The chemical problem at this site is one of mixed surfaces. Acidic side chains, which are costly to bury without a partner, lie beside exposed hydrophobic ones and a glycine loop that offers little but backbone. The target is the bacterial nucleoid-associated protein Desti_5033, and the binder is a nanobody.

Target: MFGMKDLIQQAQGLQAKLKDIQDDLAQKTVTGSAGGDMVIVEVSGSQEIISIKIEKELIDPNEMEFLQDLIVAATNDALKKSRDLLAEEMAKATGGLKIPGLF

Starting nanobody: QVQLQESGGGLVQAGGSLRLSCAASGTIVSISLGGWYRQAPGKEREFVATILPRDTTKYADSVKGRFTISRDNAKNTVYLQMNSLKPEDTAVYYCAVWERPRLVGPYWGQGTQVTVSS

Co-folded model of the target and the binder:
């Protein structure tokens, strides 16, 4: 009983902090790009895609796969930056403790 | 494993011309996207020109009508023909190539100096 109650309270406190961090991150954005900024993707800190900007010169019916590959690359770049942002904020909140499976 | 070598820079009088080359070597398969960038002392690196599949091109406004980007896929080489050079074109010119769009970031060369005297 003694010590077990303290451990449960610490876990509950951590869960509340993580929820607050995720809520705050949903209001932040990061960008990813591919092809020298020919495609730019904006995502939220909660990994929601907000916008995709495509330079006009990429619009070519004969190069659809090239355009698709650039969009995939820019999107994955943005999503990685969003995950990195979350990991950075989690590390601050946990004092540097990394929690497998939480991210 | 892929190396880029820029060449063709040098000192030239205003109004003159230079042709830059960027040769890709190593285990490169093909160039899908090529670009040129430049950096003057104390300034940020800036976009100059890019060449897309099927040779669609894009230029910075400051070089339109004076510079022409091209490529030779058989040689894995990207070129920049620079005409009507001005002192403000003085910079280190960097080549960038992308092998596949899913690779984040380009391969970069070490740069070649272009100096335009007035």
């Amino acid at each position: 009983m003694f010590g077990m109650k303290d451990l449960i309270q610490q876990a509950q406190g951590l869960q509340a902090k993580l929820k607050d961090i995720q809520d705050d991150l949903a209001q932040k954005t990061v960008t990813g790009s591919a092809g020298g900024d020919m495609v730019i993707v904006e995502v939220s800190g909660s990994q929601e895609i907000i916008s995709i900007k495509i330079e006009k010169e990429l619009i070519d019916p004969n190069e659809m796969e090239f355009l698709q590959d650039l969009i995939v690359a820019a999107t994955n770049d943005a999503l990685k930056k969003s995950r990195d942002l979350l990991a950075e904020e989690m590390a601050k909140a946990t004092g540097g403790l990394k929690i497998p499976g939480l991210f | 494993q892929v190396q880029l070598q820029e060449s063709g820079g040098g000192l030239v009088q205003a109004g003159g011309s230079l042709r830059l080359s960027c040769a890709a070597s190593g285990t490169i398969v093909s160039i899908s996207l090529g670009g040129w960038y430049r950096q003057a002392p104390g300034k940020e690196r800036e976009f100059v020109a890019t060449i897309l599949p099927r040779d669609t091109t894009k230029y910075a406004d400051s070089v339109k009508g004076r510079f022409t980007i091209s490529r030779d896929n058989a040689k894995n080489t990207v070129y920049l023909q620079m005409n009507s050079l001005k002192p403000e074109d003085t910079a280190v010119y960097y080549c960038a190539v992308w092998e596949r769009p899913r690779l984040v970031g380009p391969y970069w060369g070490q740069g070649t100096q272009v100096t335009v005297s007035s």

All structures are computed, and each change in binding reflects a model's assessment of the predicted interface, not a measurement. Residues are numbered sequentially along each chain, without an antibody numbering scheme. Every substitution is in the binder, and each mutant is compared with the template, the best design so far.

## Mutant 1: L33A and R54N

Problem: What do L33A and R54N do to predicted binding?

Solution: They weaken it greatly, leaving no reliable pose. In the template, L33 in CDR1 rests on target G35 and F66, while R54 in CDR2 forms a salt bridge with target D60 and touches N62 and E63. Alanine has less hydrophobic surface and asparagine has no charge, so either could be responsible.

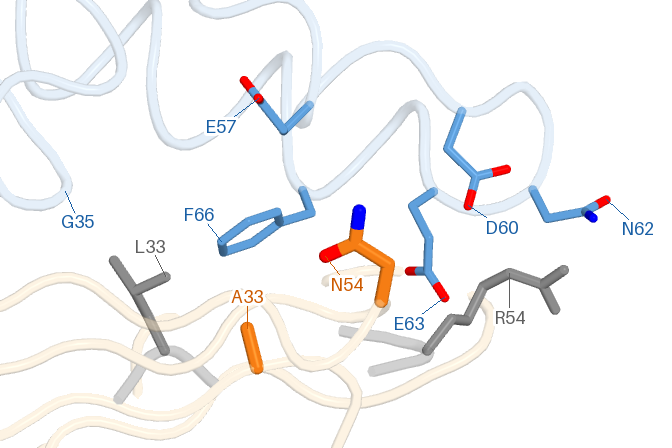
L33A and R54N near target G35, D60, N62, E63 and F66, with old side chains gray, new ones orange and target residues blue. Throughout, dashed lines are the polar contacts of just the one model drawn; only those that persist from model to model count as bonds in the text.

## Mutant 2: S32D and P53S

Problem: If the template acquires S32D and P53S, which way does predicted binding move?

Solution: Steeply downward, with no dependable pose. Binder S32 and P53 both lie against target F66, and P53 also meets E63. Aspartate may suit this aromatic, acid-flanked patch poorly, or losing proline may loosen CDR2.

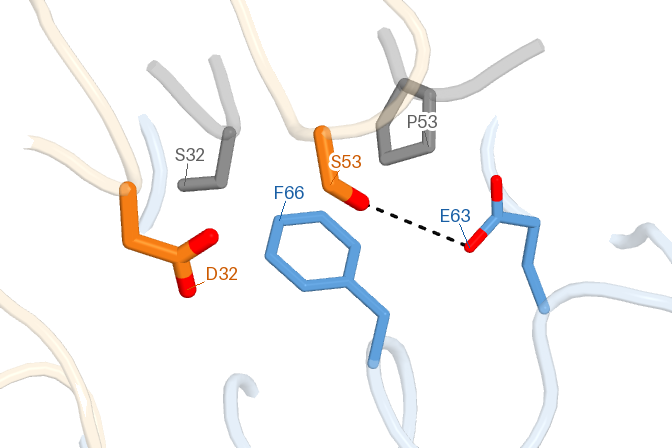
S32D and P53S beside target E63 and F66.

## Mutant 3: L52Y and P53Y

Problem: Is any binding benefit predicted from L52Y and P53Y?

Solution: No benefit, no harm, and the template stays. The pose shifts: Y52 keeps leucine's contacts with target M38, L58 and F66 but loses E57, and Y53 still meets E63 and F66. Binder F47 and R102 gain contact with target G36 and D69 respectively, and R54 trades its packing on N62 and E63 for a salt bridge to E63. Binder L33 leaves target G35. The gains and losses seem to cancel.

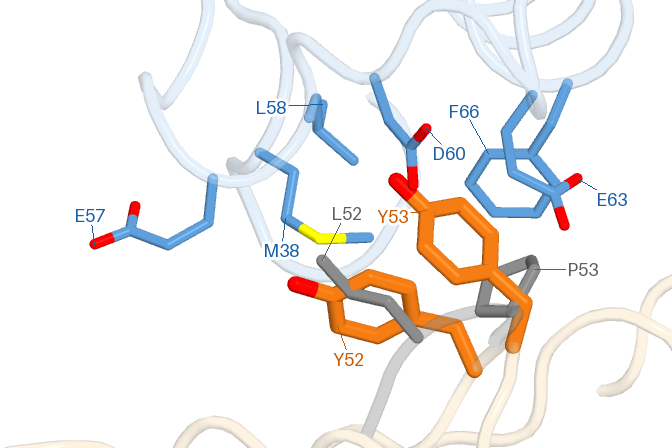
L52Y and P53Y among target M38, E57, L58, E63 and F66.

## Mutant 4: R54Y

Problem: Does R54Y improve the predicted affinity?

Solution: No, predicted affinity drops sharply, and the model cannot place the binder with confidence. Tyrosine cannot reproduce arginine's salt bridge to target D60, and its bulky, rigid ring may fit poorly beside N62 and E63.

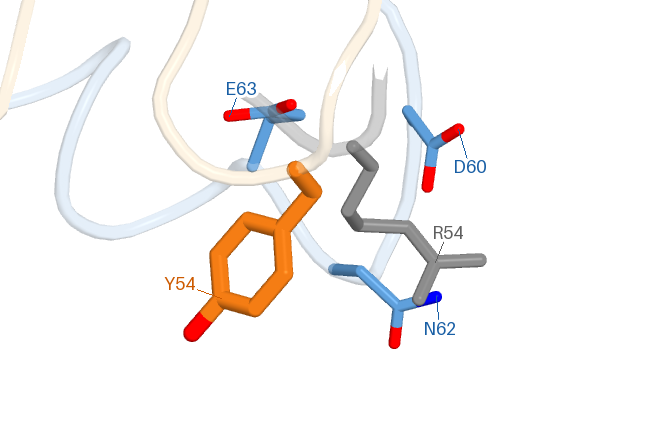
R54Y beside target D60, N62 and E63.

## Mutant 5: K58Y and R102L

Problem: What do K58Y and R102L do to modelled binding?

Solution: They weaken it severely, and no clear pose emerges. Binder K58 forms a salt bridge with target E55 and lies along E57, while R102 in CDR3 only grazes target D69. Removing positive charge near these acids is a plausible cause, though neither substitution is tested alone.

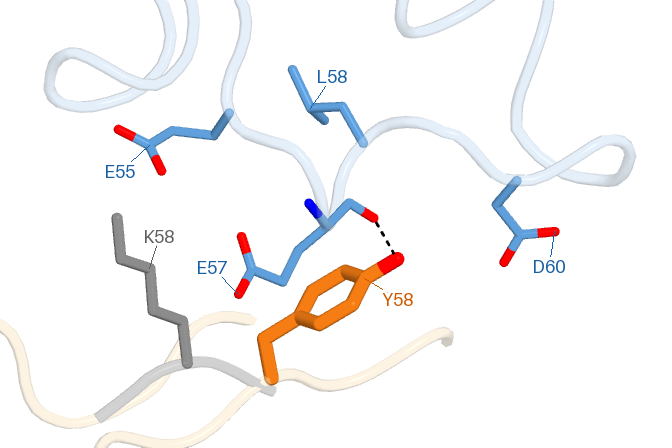
K58Y near target E55, E57, L58 and D60.

## Mutant 6: S32G and L33N

Problem: Suppose the template takes on S32G and L33N. Where does predicted binding go?

Solution: Far downward, without a trustworthy pose. Both original residues touch target F66, and L33 also reaches G35. Glycine may make CDR1 too flexible, or asparagine may be too short to cover what leucine does.

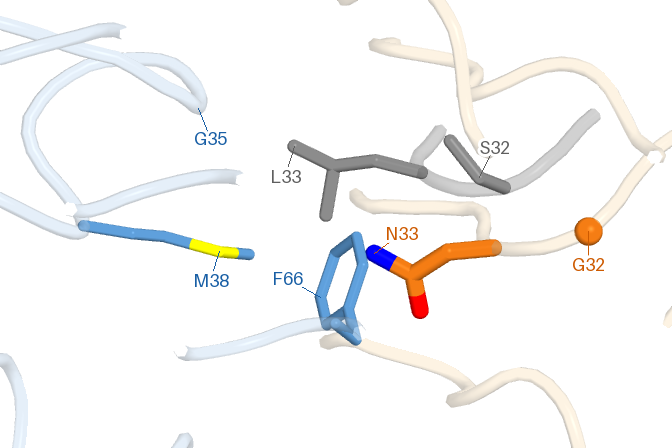
S32G and L33N near target G35, M38 and F66.

## Mutant 7: L33Q

Problem: Any binding benefit from L33Q?

Solution: Yes, a predicted benefit. Glutamine keeps leucine's packing on target G35 and F66 and adds a hydrogen bond to the G35 backbone. It is one methylene longer than asparagine, which probably lets it pack and reach the backbone at once. This mutant becomes the template.

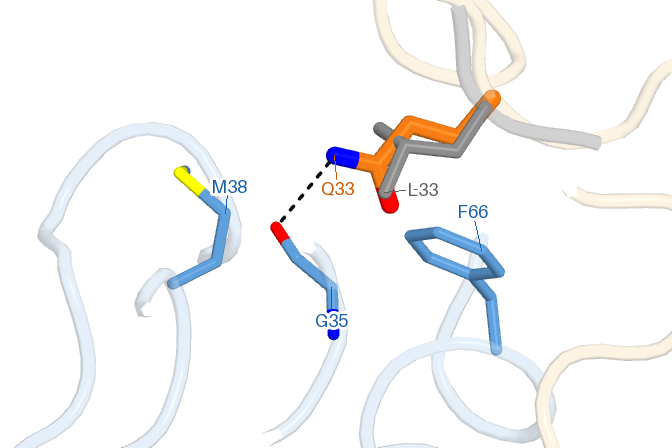
L33Q beside target G35, M38 and F66.

## Mutant 8: L52G and R102K

Problem: Can you tell whether L52G and R102K improve the computed affinity?

Solution: Computed affinity falls a long way, and the pose becomes uncertain. Binder L52 nestles among target M38, E57, L58 and F66, and glycine probably leaves a gap there. In this template R102 forms a salt bridge with target D69, and lysine keeps the charge but changes its reach and shape. Either could contribute.

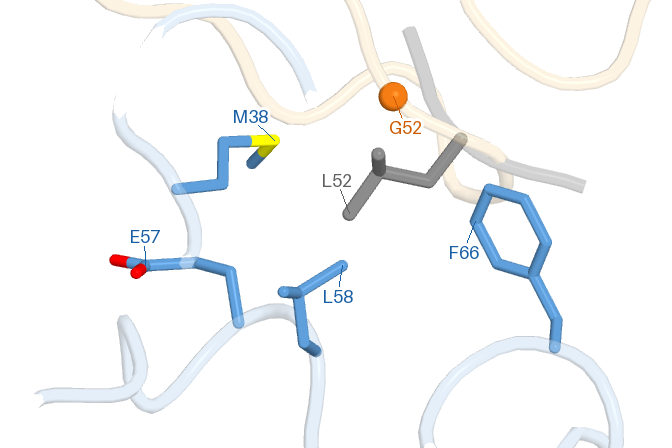
L52G among target M38, E57, L58 and F66.

## Mutant 9: P101Y and R102K

Problem: What do P101Y and R102K do to predicted binding?

Solution: They weaken it greatly, and no convincing pose remains. Binder P101 sits against target F66 and D69, next to the R102 salt bridge. Tyrosine may crowd the target helix, but its effect cannot be separated from the lysine's.

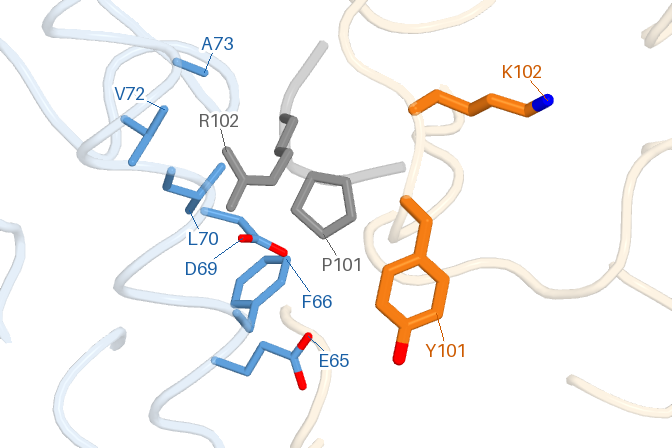
P101Y and R102K laid onto the earlier design's pose, near target F66, D69 and L70.

## Mutant 10: P101F

Problem: If the template acquires P101F alone, which way does predicted binding move?

Solution: Sharply downward, again with no reliable pose. Changing this proline is enough even with binder R102 intact. Its compact ring may fit against target F66 and D69, and restrain CDR3, in a way that phenylalanine cannot.

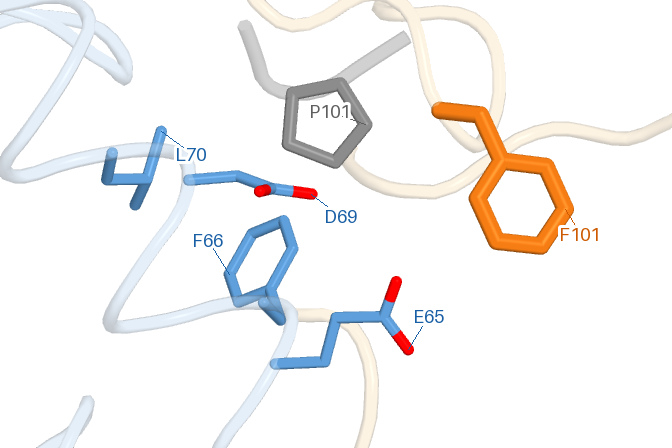
P101F laid onto the earlier design's pose, near target E65, F66, D69 and L70.

## Mutant 11: R54T and R102K

Problem: Is any binding benefit expected from R54T and R102K?

Solution: None. The pair is a large predicted liability and yields no settled pose. Threonine gives up the salt bridge to target D60, while lysine alters the one to D69. R102K has appeared only alongside other substitutions, so its share remains unknown.

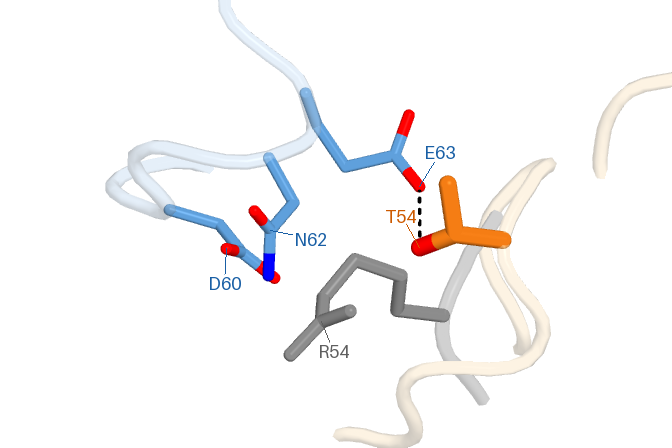
R54T beside target D60, N62 and E63.

## Mutant 12: L52N

Problem: Does L52N raise the modelled affinity?

Solution: No, modelled affinity drops steeply, and the binder has no dependable placement. Asparagine is close to leucine in size, which points to polarity as the cause. Its amide would find few hydrogen-bond partners among the side chains of target M38, L58 and F66.

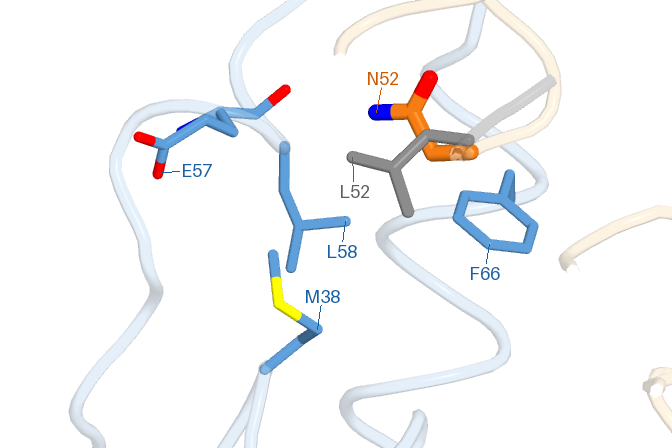
L52N laid onto the earlier design's pose, among target M38, E57, L58 and F66.

## Mutant 13: L52Y and P101A

Problem: What do L52Y and P101A do to computed binding?

Solution: They weaken it severely, leaving the pose unresolved. Tyrosine at 52 is tolerated in mutant 3, so suspicion falls on losing the proline that meets target F66 and D69. However, that mutant also carries Y53 and shifts its pose, so Y52 may share the blame here.

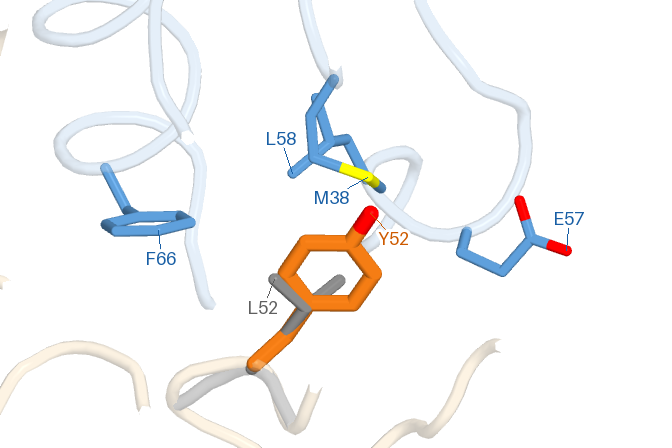
L52Y laid onto the earlier design's pose, among target M38, E57, L58 and F66.

## Mutant 14: L52N and L103V

Problem: Suppose the template gains L52N and L103V. Where does predicted binding go?

Solution: Far downward, with no credible pose. L52N alone already does this, presumably by putting an amide in the hydrophobic patch. Little can be learned about binder L103, which only brushes target A73 in this template.

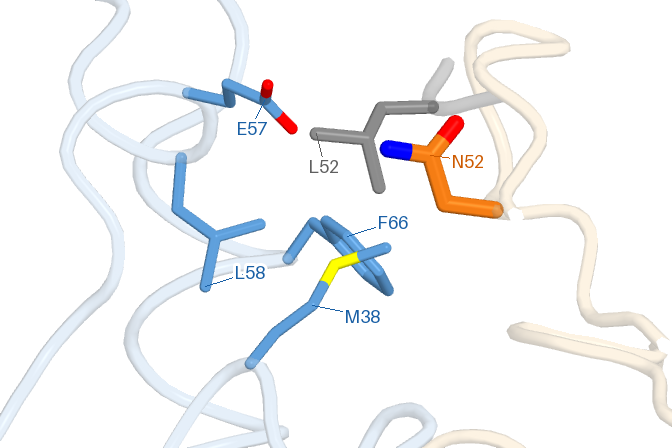
L52N among target M38, E57, L58 and F66.

## Mutant 15: I28G and S32A

Problem: Any binding benefit from I28G and S32A?

Solution: Yes, a benefit is predicted, though the contacts do not explain it. Binder position 28 has no lasting contact before or after, and A32 touches target F66 more lightly than serine does. Perhaps CDR1 settles into a more suitable shape. Both substitutions pass into the template.

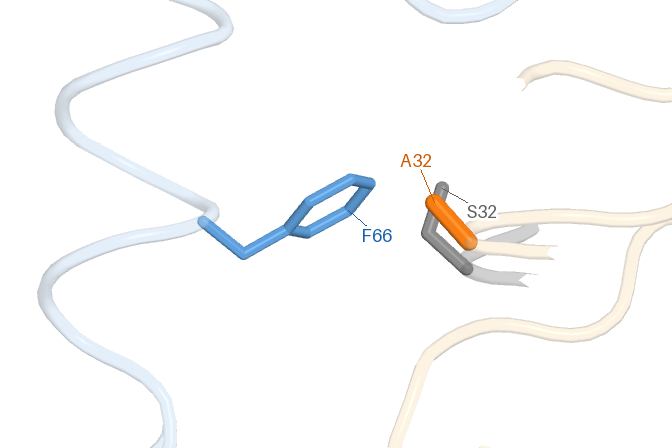
S32A beside target F66.

## Mutant 16: R54M and L103V

Problem: Do R54M and L103V improve the predicted affinity?

Solution: No, predicted affinity drops. M54 touches target E63 but loses D60 and N62. In this template, L103 packs against target D69 and L70 and makes a backbone-to-backbone hydrogen bond with G35. V103 keeps the packing and adds F66, but loses that bond. Binder R100 also switches its salt bridge from target D69 to E63, and V104 leaves target A73 and D77, suggesting that CDR3 is less well seated.

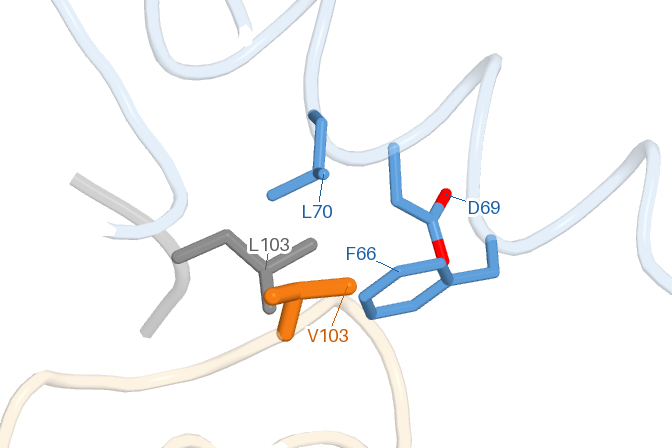
L103V near target F66, D69 and L70, with the old binder laid onto the new pose.

## Mutant 17: T57Y and L103R

Problem: What do T57Y and L103R do to modelled binding?

Solution: They weaken it. Binder position 57 only skims target E57 with either side chain. R103 makes no stable contact, giving up leucine's hold on target G35, D69 and L70, and binder R100 loses its salt bridge to D69. The arginine is the likelier cause, suggesting that nearby acids do not make every position suitable for positive charge.

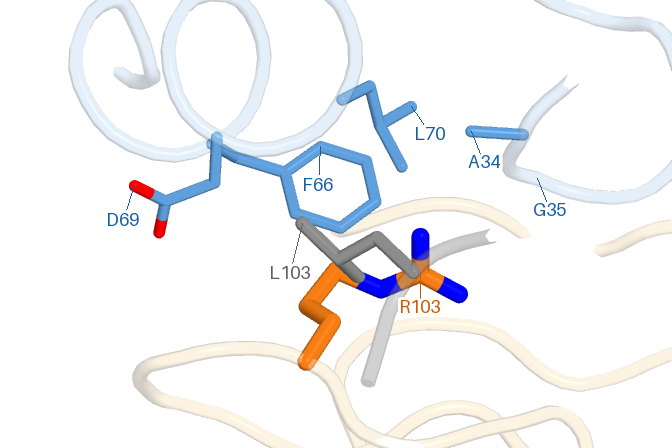
L103R near target G35, F66, D69 and L70, with the old binder laid onto the new pose.

## Mutant 18: R54A and D55G

Problem: If the template acquires R54A and D55G, which way does predicted binding move?

Solution: Upward. A54 gives up the salt bridge to target D60 but still packs against N62 and E63. Binder D55 has no steady contact in the template, whereas A54 and G55 both hydrogen-bond to target E63 through their backbones. Smaller residues, and one less negative charge at 55, may let the loop close around the glutamate. Neither substitution can be credited alone, and both are kept.

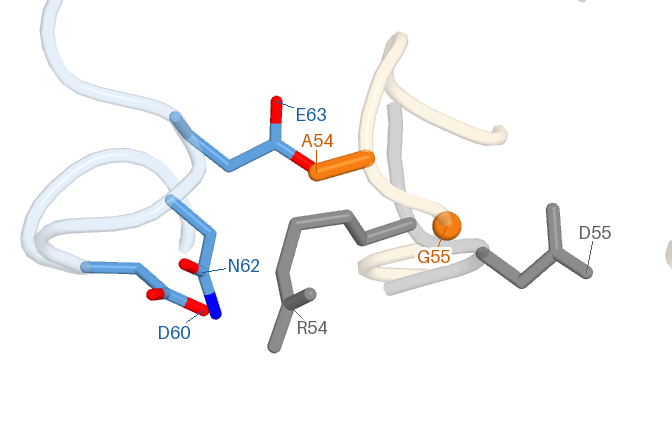
R54A and D55G beside target D60, N62 and E63.

## What the target wants

The best design overall is mutant 18, carrying I28G, S32A, L33Q, R54A and D55G. It has a confidently modelled interface and is predicted to bind far better than the starting nanobody.

Final nanobody: QVQLQESGGGLVQAGGSLRLSCAASGTGVSIAQGGWYRQAPGKEREFVATILPAGTTKYADSVKGRFTISRDNAKNTVYLQMNSLKPEDTAVYYCAVWERPRLVGPYWGQGTQVTVSS

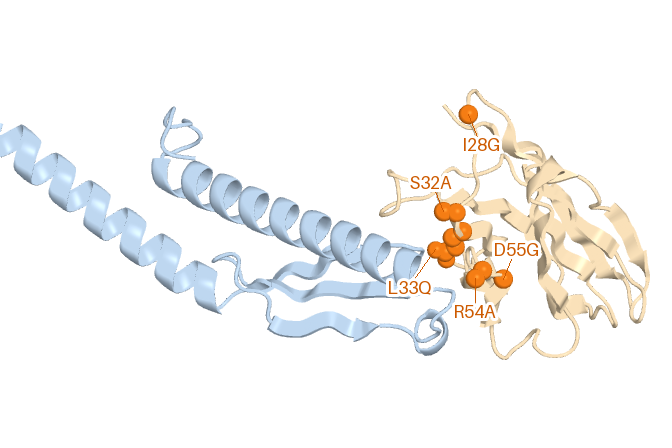
The final complex, with the target pale blue, the binder pale orange and side chains that differ from the start as orange spheres.

The predictions favor nonpolar cover for target F66 and its neighbors. Binder L52 meets M38, L58 and F66, supported by P53 and L103 on F66, while L103 also lies against D69 and L70, and V104 against A73 and D77. At the target's glycine loop, they favor hydrogen bonds to G35 from glutamine at 33 and the backbone of L103, with binder W98 resting on G35 and G36.

Around the target's acids, the favored design uses both charge and backbone. Binder K58 pairs with target E55, and R100 with D69. Small residues at 54 and 55 offer their backbones to target E63, while binder T56 hydrogen-bonds to D60 and E63. The original R54 salt bridge is dispensable in that arrangement.

The predictions most clearly disfavor asparagine at binder position 52, tyrosine at 54 and phenylalanine at 101, each tested alone. Paired substitutions give weaker grounds for keeping K58, R102 and L103, and for avoiding aspartate or glycine at 32 and alanine or asparagine at 33.